A single tryptophan, the only one in its chain, sits on a beta strand of our target, among hydrophobic, acidic and basic neighbours. The target is the small ribosomal subunit protein bS6 from the Microgenomates group, and the binder is a nanobody.

Target sequence: MRDYELTLVISPDLGSEETKTLLTKIKKIVEEPKGKVTKTNEWGRKDLAYPIAKKQVGYFVLLEINLPEDQPKEIERKLKLEEGILRFLLVKAEKPASAKVKANKGGENVSQVFK

Starting nanobody: EVQLVESGGGLVQPGGSLRLSCAASGFTVNDYRMAWFRQAPGKEREGVSGIGSFFGLIYYADSVKGRFTISSDNAKNTVYLQMNSLRPEDTAVYYCARKSPSVFDYGNEENVLYWGKGTLVTVSS

A model of the two together, with the target as the first chain:
Amino acid sequence: MRDYELTLVISPDLGSEETKTLLTKIKKIVEEPKGKVTKTNEWGRKDLAYPIAKKQVGYFVLLEINLPEDQPKEIERKLKLEEGILRFLLVKAEKPASAKVKANKGGENVSQVFK
Amino acid sequence: EVQLVESGGGLVQPGGSLRLSCAASGFTVNDYRMAWFRQAPGKEREGVSGIGSFFGLIYYADSVKGRFTISSDNAKNTVYLQMNSLRPEDTAVYYCARKSPSVFDYGNEENVLYWGKGTLVTVSS
Repeated sequence: MRDYELTLVISPDLGSEETKTLLTKIKKIVEEPKGKVTKTNEWGRKDLAYPIAKKQVGYFVLLEINLPEDQPKEIERKLKLEEGILRFLLVKAEKPASAKVKANKGGENVSQVFK
Repeated sequence: EVQLVESGGGLVQPGGSLRLSCAASGFTVNDYRMAWFRQAPGKEREGVSGIGSFFGLIYYADSVKGRFTISSDNAKNTVYLQMNSLRPEDTAVYYCARKSPSVFDYGNEENVLYWGKGTLVTVSS
């Protein structure tokens, strides 16, 4: 089991209920191979700097998920079949760096230097 | 291993221009959310701009919107920050960052996965 982040760009043409239905279906796709959706972040509608599938807007959702390590390719295969998903990216989750201490090491401007 | 190397900083007069580069290795910049942060002397580090090229996402802080342009070059695995109409208040150390995809807030450095060492930009007469 490993943690992953799944970013989804959902068609802006789906209504609220259609979007909810699609997200429920995506959750089932993750859960079928004994995965878990641990957090859902709906970022909502975002203007695109360039068109995706001829759309100028995308509905963005981030799922934090836990999957068996042999399942990402199968999940991706199933997601490619979903017409309402314009793009997606599934990546391994990584631990964020400590911004207070490690963020300042490269710039010489650490808070402790100015005490 | 992930590395971010900034370059292009220097001394420039007000109204001038600079282009910062962030050369990345160990990952493909197009697949991740990349950002520029800056920290002026005596101030907290703040988000400047962000790019999520695969998803068509670009963001600017209000203080730089219309003056700064973020872009990426997949062939060189490099992110750029074109800074035009520079002002003395733009003086800072500029950092390249790779963010977690789980957060879109480019101004929140708690979700930065990797930092570059920074490059100094000084805007002064």

Every structure and binding effect described here is a computer's prediction, with no measurement behind it. Residues are numbered sequentially along each chain, without antibody numbering. Each round makes substitutions in the nanobody and is compared with the baseline, the best design up to that point.

We begin in CDR2, where the backbone of Gly56 hydrogen bonds to the target's Ala49 and Tyr50. What does G56A do by adding a methyl group?

Prediction: The substitution is expected to enhance affinity and enters the baseline. Ala56 keeps the backbone bond to Ala49 and nestles against Leu48, Tyr50 and Ile52, although the bond to Tyr50 goes, as does a contact between framework Trp115 and the target's Ala103. The methyl probably fills a small hydrophobic space in this target loop.

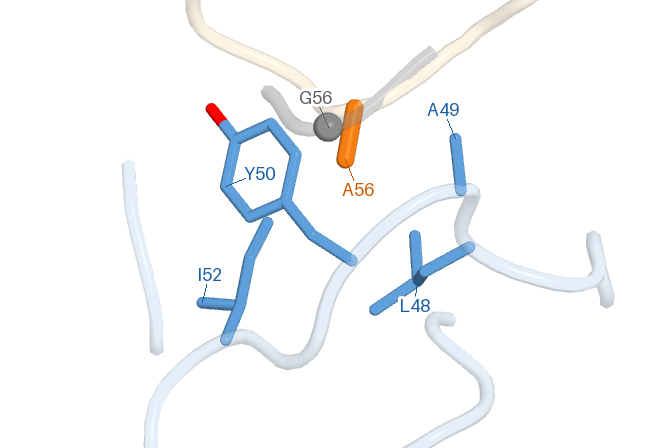
G56A beside the target's Leu48, Ala49, Tyr50 and Ile52, with the old side chain gray, the new one orange and target residues blue. Each close-up shows one of several predicted models, with close polar atoms joined by dashes; the text follows the consensus of the predictions, so the two can differ.

In CDR3, Ser102 hydrogen bonds to the target's Glu5. How does the long, positive side chain of S102R fare?

Prediction: Binding is predicted to improve, and we keep Arg102. It lies along Glu5 and Glu64 and forms salt bridges with both. Reaching across to Glu64 may be what helps, though this round cannot separate added contact from added charge.

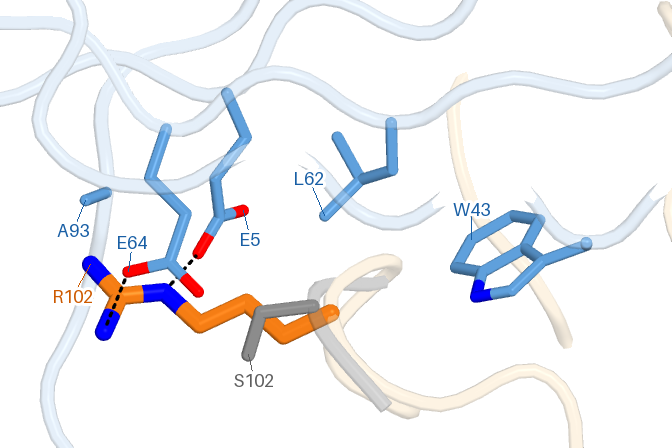
S102R with the target's Glu5, Leu62 and Glu64.

Leu57 in CDR2 rests against the target's Phe60. What happens when L57W puts a large aromatic there?

Prediction: Predicted binding is greatly reduced, so leucine stays. Trp57 finds no lasting contact with the target. The rigid indole apparently cannot settle where the branched leucine fits.

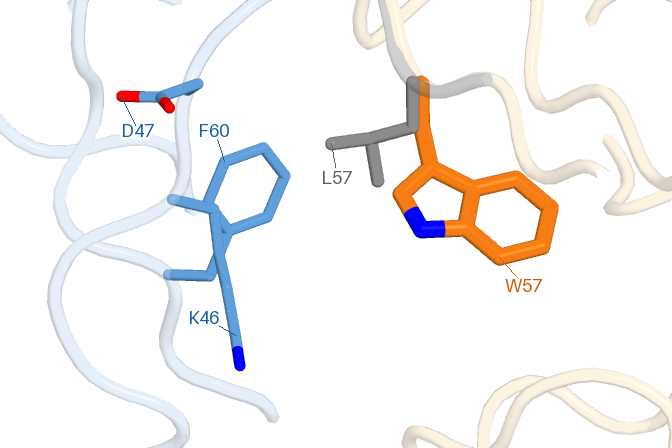
L57W near the target's Lys46, Asp47 and Phe60.

Phe54 in CDR2 touches the target's Arg87 and Leu89 and bonds to Arg87 through its backbone. Ala56 sits against the Leu48 to Ile52 loop, and Leu113 in CDR3 meets Glu94. What follows from F54Q, A56Y and L113Y together?

Prediction: The set is predicted to be very harmful and is dropped. No reliable bound arrangement emerges, so there are no new contacts to read. Tyrosine may be too large for the space alanine fills, but the substitutions cannot be judged separately.

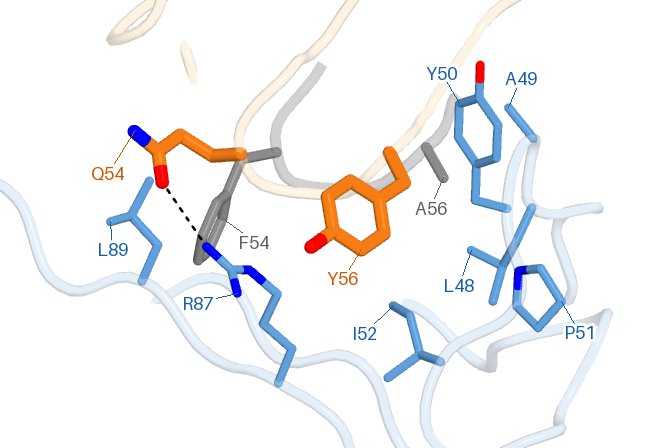
A56Y and F54Q with the target's Leu48 to Ile52 loop, Arg87 and Leu89.

Phe55 in CDR2 lies over the target's Thr7, Val9, Phe60, Arg87, Phe88 and Leu89. In CDR3, Arg98 forms a salt bridge with Glu94, and Tyr114 hydrogen bonds to Glu94 and Lys100. Where do F55N, R98T and Y114K take us?

Prediction: They are expected to reduce affinity sharply, and the baseline stands. The model cannot place this variant with confidence. Removing a hydrophobic ring and both polar partners of Glu94 could undermine separate parts of the interface, with each one's share unknown.

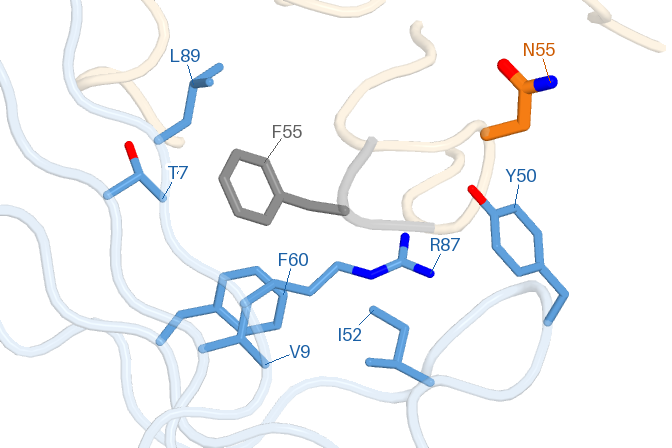
F55N, with the variant laid onto the earlier design's pose, among the target's Thr7, Val9, Phe60, Arg87 and Leu89.

Return to Phe54, with its ring against the target's Arg87 and Leu89 and its backbone bonded to Arg87. What does F54R do alone?

Prediction: Predicted binding is essentially unchanged, and Phe54 stays. Arg54 preserves those contacts and adds a hydrogen bond to the backbone of Phe88. Its long aliphatic stem seems an adequate substitute for the ring.

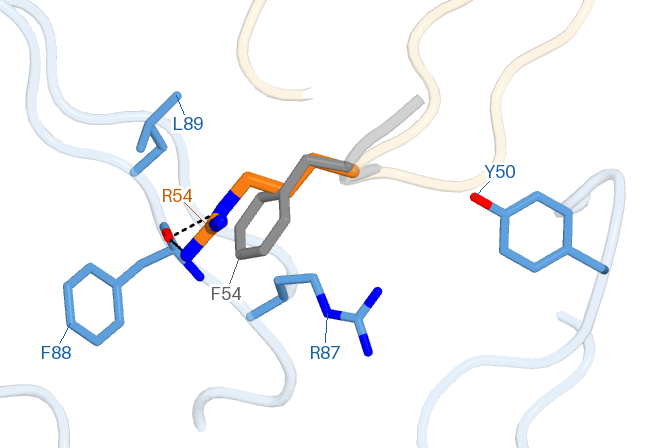
F54R beside the target's Arg87, Phe88 and Leu89.

Next door, Ser53 hydrogen bonds to the target's Tyr50 through its backbone. What comes of removing its hydroxyl with S53A?

Prediction: This is predicted to be helpful, and Ala53 joins the baseline. The backbone bond persists and nothing new appears, so the contacts do not explain the gain. Alanine might favor the loop's bound shape.

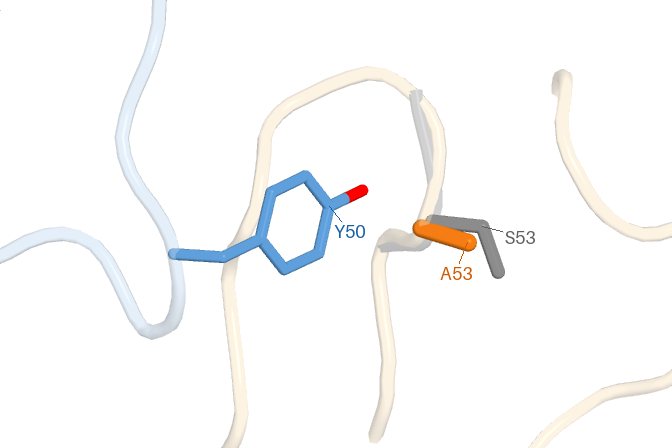
S53A next to the target's Tyr50.

Val112 in CDR3 also binds through its main chain, pairing with the backbone of the target's Ala97. How does V112G compare?

Prediction: A large loss of affinity is expected, so we retain valine. Gly112 no longer holds the target, the nanobody shifts position, and Phe55 loses touch with Arg87. Glycine can make the same backbone bond in principle, so its flexibility may be unsettling CDR3.

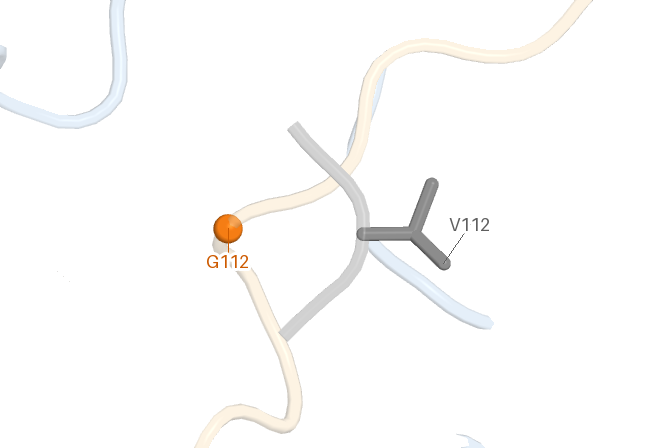
V112G, with the old binder laid onto the new pose and no target residue near enough to draw.

Arg98 makes its salt bridge with the target's Glu94. What is the effect of R98M, which offers a long side chain without charge?

Prediction: The substitution is predicted to be very harmful, and Arg98 remains. Met98 makes no stable contact. The binder's Ser100 gains a hydrogen bond to Glu5 and Arg102 gains contact with Leu62, but these do not compensate. The charge pair with Glu94 looks like an anchor.

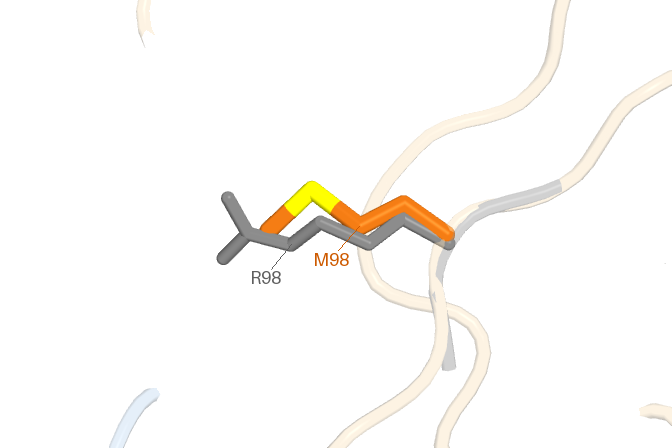
R98M, with the old binder laid onto the new pose and no target residue within drawing range.

Consider again Leu57 against the target's Phe60. What about L57F, a smaller aromatic than tryptophan?

Prediction: Modelled binding is much reduced, and the baseline keeps leucine. Phe57 leaves Phe60 and only grazes Ala49, while the binder's Tyr32 picks up Val91. Both rings tried here lose the Phe60 contact, which suggests that shape matters more than hydrophobicity alone.

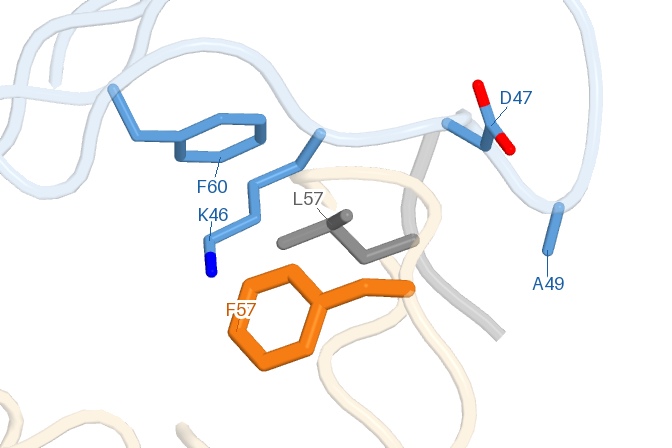
L57F near the target's Asp47, Ala49 and Phe60.

Phe54 still leans on the target's Arg87 and Leu89, its backbone bonded to Arg87. What does the extra hydroxyl of F54Y do?

Prediction: It is predicted to be harmless but no real advance, and it is not adopted. Tyr54 keeps the old contacts and, like arginine, bonds to the backbone of Phe88. That bond may merely replace one with water.

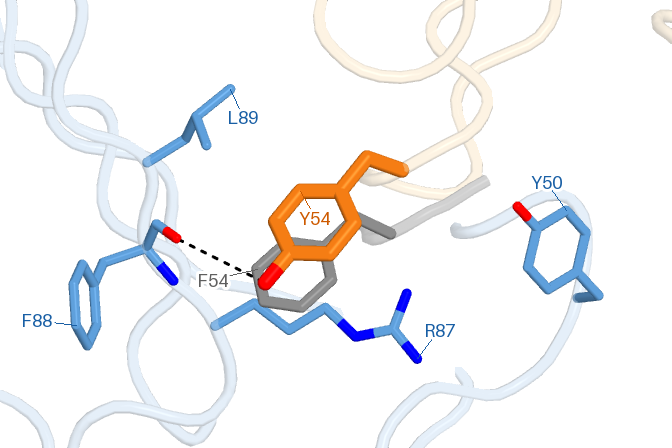
F54Y beside the target's Arg87, Phe88 and Leu89.

Asp31 in CDR1 touches the target's Leu89, Gly52 in CDR2 has no regular partner, Phe54 meets Arg87 and Leu89, and Pro101 in CDR3 lies against Glu5. What results from combining D31N, G52W, F54R and P101L?

Prediction: The combination is expected to enhance affinity, and all of it is carried forward. Asn31 stays on Leu89, while Trp52 reaches Thr7 and the target's lone tryptophan, Trp43. Arg54 touches Leu89, keeps the backbone bond to Arg87 and bonds to the Phe88 backbone. Leu101 brushes Glu5, Trp43, Leu62 and Val91. Added hydrophobic cover over the strands is a plausible reason. F54R alone was neutral earlier, but none of the others is isolated.

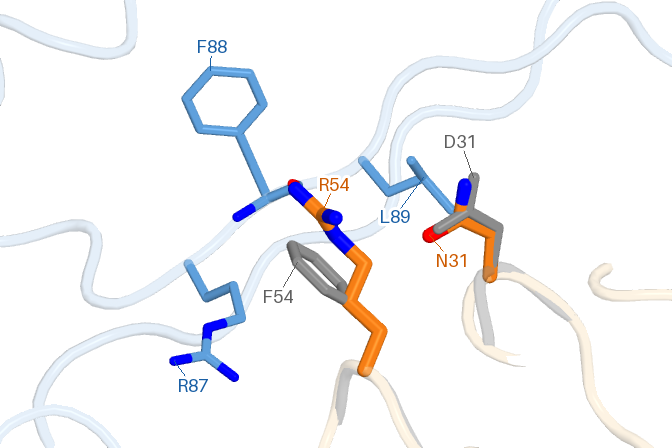
F54R and D31N with the target's Arg87, Phe88 and Leu89, the old binder laid onto the new pose.

Arg33 in CDR1 and Tyr106 and Gly107 in CDR3 have no persistent contact with the target. What should we expect of R33K, Y106F and G107L?

Prediction: Predicted binding is improved, and this becomes the baseline. The new residues do not engage the target either, and framework Val93 loses a contact with the target's Val113. The contacts leave the gain unexplained, although an effect on loop shape is possible.

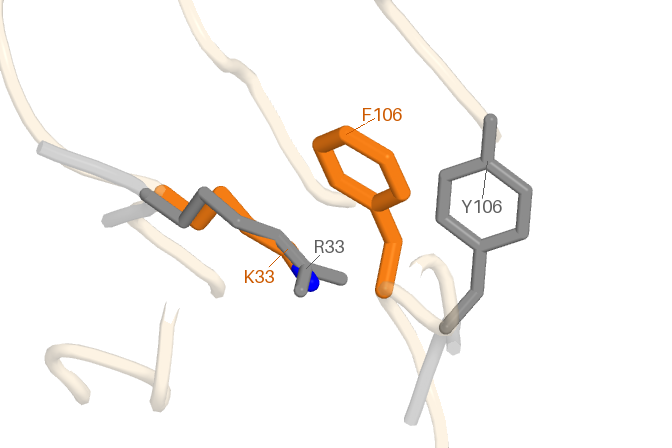
R33K and Y106F, with no target residue close enough to be shown.

Position 54 now holds arginine, which touches the target's Leu89 and hydrogen bonds with Arg87 and Phe88. How does the branched, nonpolar R54I perform?

Prediction: Affinity is expected to stay about level, so Arg54 remains. Ile54 keeps the backbone bond to Arg87 and the Leu89 contact. The bond to Phe88 disappears, again suggesting that it contributes little.

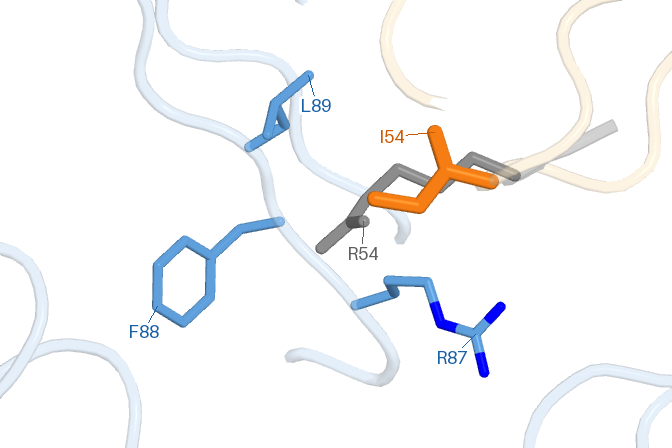
R54I beside the target's Arg87, Phe88 and Leu89.

Arg102 lies along the target's Glu5 and Glu64, in salt bridges with both. What does R102V do?

Prediction: Predicted binding is about the same, and the baseline keeps arginine. Val102 touches both glutamates without any salt bridge. The earlier gain over serine may therefore owe more to covering this patch than to charge.

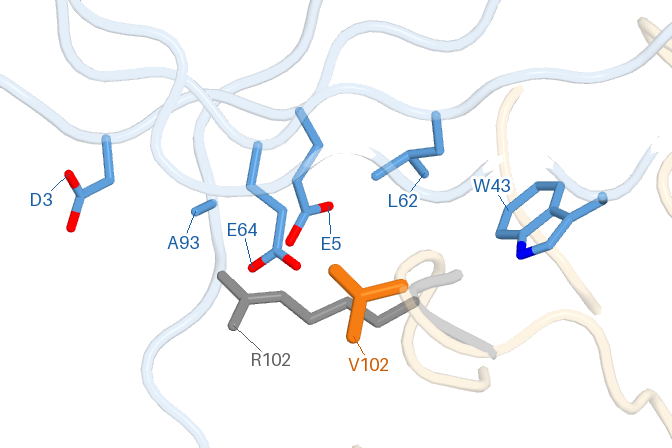
R102V with the target's Glu5, Leu62 and Glu64.

Phe55 spans the target's Thr7, Val9, Phe60 and Arg87 to Leu89. What happens with the small, polar F55S?

Prediction: It is expected to reduce affinity and is set aside. Ser55 reaches only Phe60. The binder's Trp52 loses Trp43, and Arg54 leaves Leu89 to lie against the like-charged Arg87. The ring seems both to cover a hydrophobic patch and to position its neighbours.

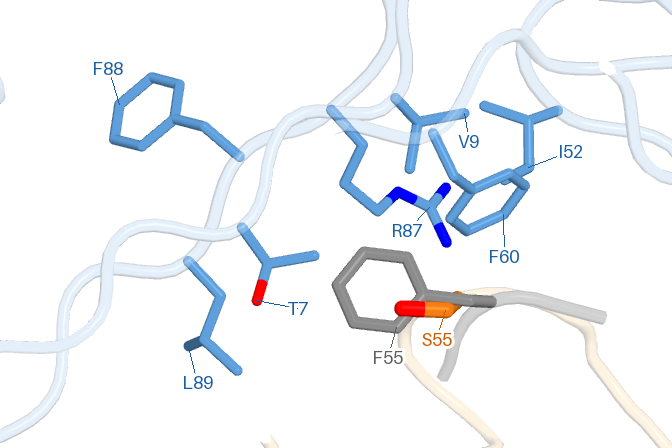
F55S among the target's Thr7, Val9, Phe60, Phe88 and Leu89.

Arg54 touches the target's Leu89 and bonds with Arg87 and Phe88. What if R54E reverses its charge?

Prediction: The reversal is predicted to be neutral, and we stay with Arg54. Glu54 keeps the backbone bond and lies against Arg87 in a salt bridge, giving up Leu89 and Phe88. Every single substitution here preserves that backbone bond, which may explain the position's tolerance.

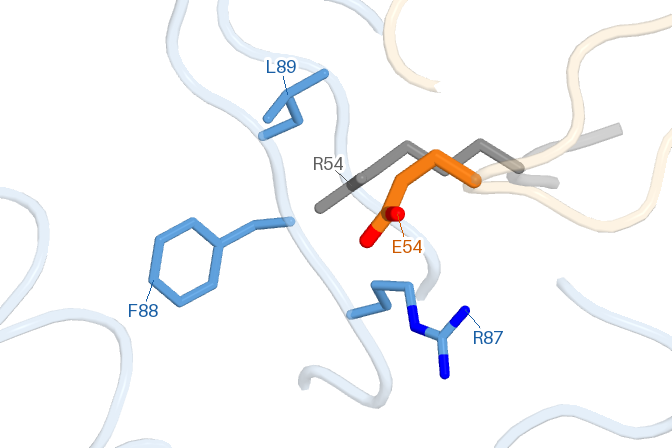
R54E beside the target's Arg87, Phe88 and Leu89.

Leu57 rests on the target's Phe60, Tyr59 in CDR2 skims Lys46, Arg102 pairs with Glu5 and Glu64, and Leu113 meets Glu94. How do L57S, Y59G, R102E and L113Y fare together?

Prediction: Predicted binding is reduced, and none is kept. Ser57 hardly reaches Phe60, Gly59 loses the target, and Glu102 sits near the negative Glu5 and Glu64. Tyr113 still meets Glu94, while the binder's Arg54 and Phe104 gain contact with Arg87 and Phe60, respectively. Repulsion and lost packing are both plausible causes, and we cannot separate them.

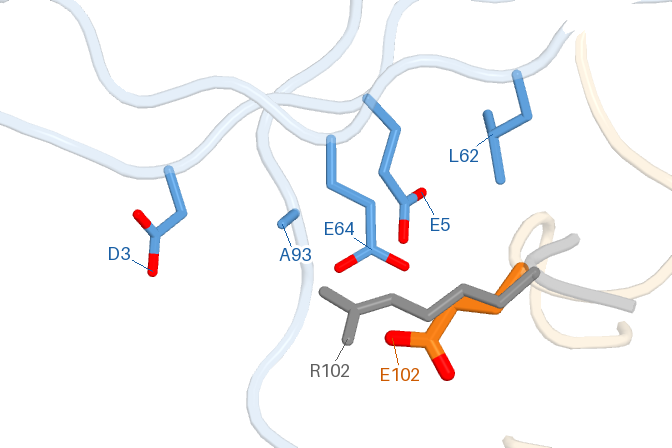
R102E with the target's Glu5, Leu62 and Glu64.

The best design overall carries G56A, S102R and S53A, the group D31N, G52W, F54R and P101L, and the group R33K, Y106F and G107L. It is predicted to bind far better than the starting nanobody, with a confidently modelled interface.

Final nanobody: EVQLVESGGGLVQPGGSLRLSCAASGFTVNNYKMAWFRQAPGKEREGVSGIWARFALIYYADSVKGRFTISSDNAKNTVYLQMNSLRPEDTAVYYCARKSLRVFDFLNEENVLYWGKGTLVTVSS

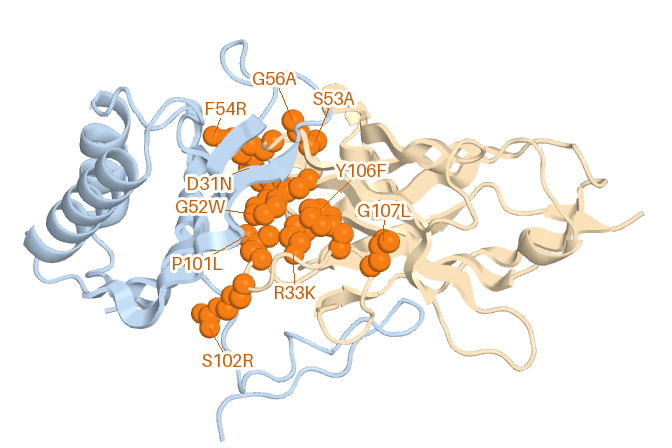
The whole final complex, with the target pale blue, the binder pale orange and side chains that differ from the start as orange spheres.

So what does this target want from a binder? The predictions favor a hydrophobic CDR2, with Phe55 over the target's Val9, Phe60 and Leu89, leucine at 57 against Phe60, and alanine at 53 and 56 along the loop around Tyr50. Trp52 and Phe104 both meet the target's Trp43, though neither was tested alone. In CDR3, they favor a positive Arg98 facing Glu94, valine retained at 112, and arginine or valine at 102 against Glu5 and Glu64. Position 54 accepts aromatic, aliphatic and charged side chains, with its backbone bonded to Arg87.

The predictions argue against aromatics at 57, a small polar residue at 55, an uncharged replacement at 98 and glycine at 112. Bulk at 56 and a negative charge at 102 are also suspect, though each was tried only alongside other substitutions.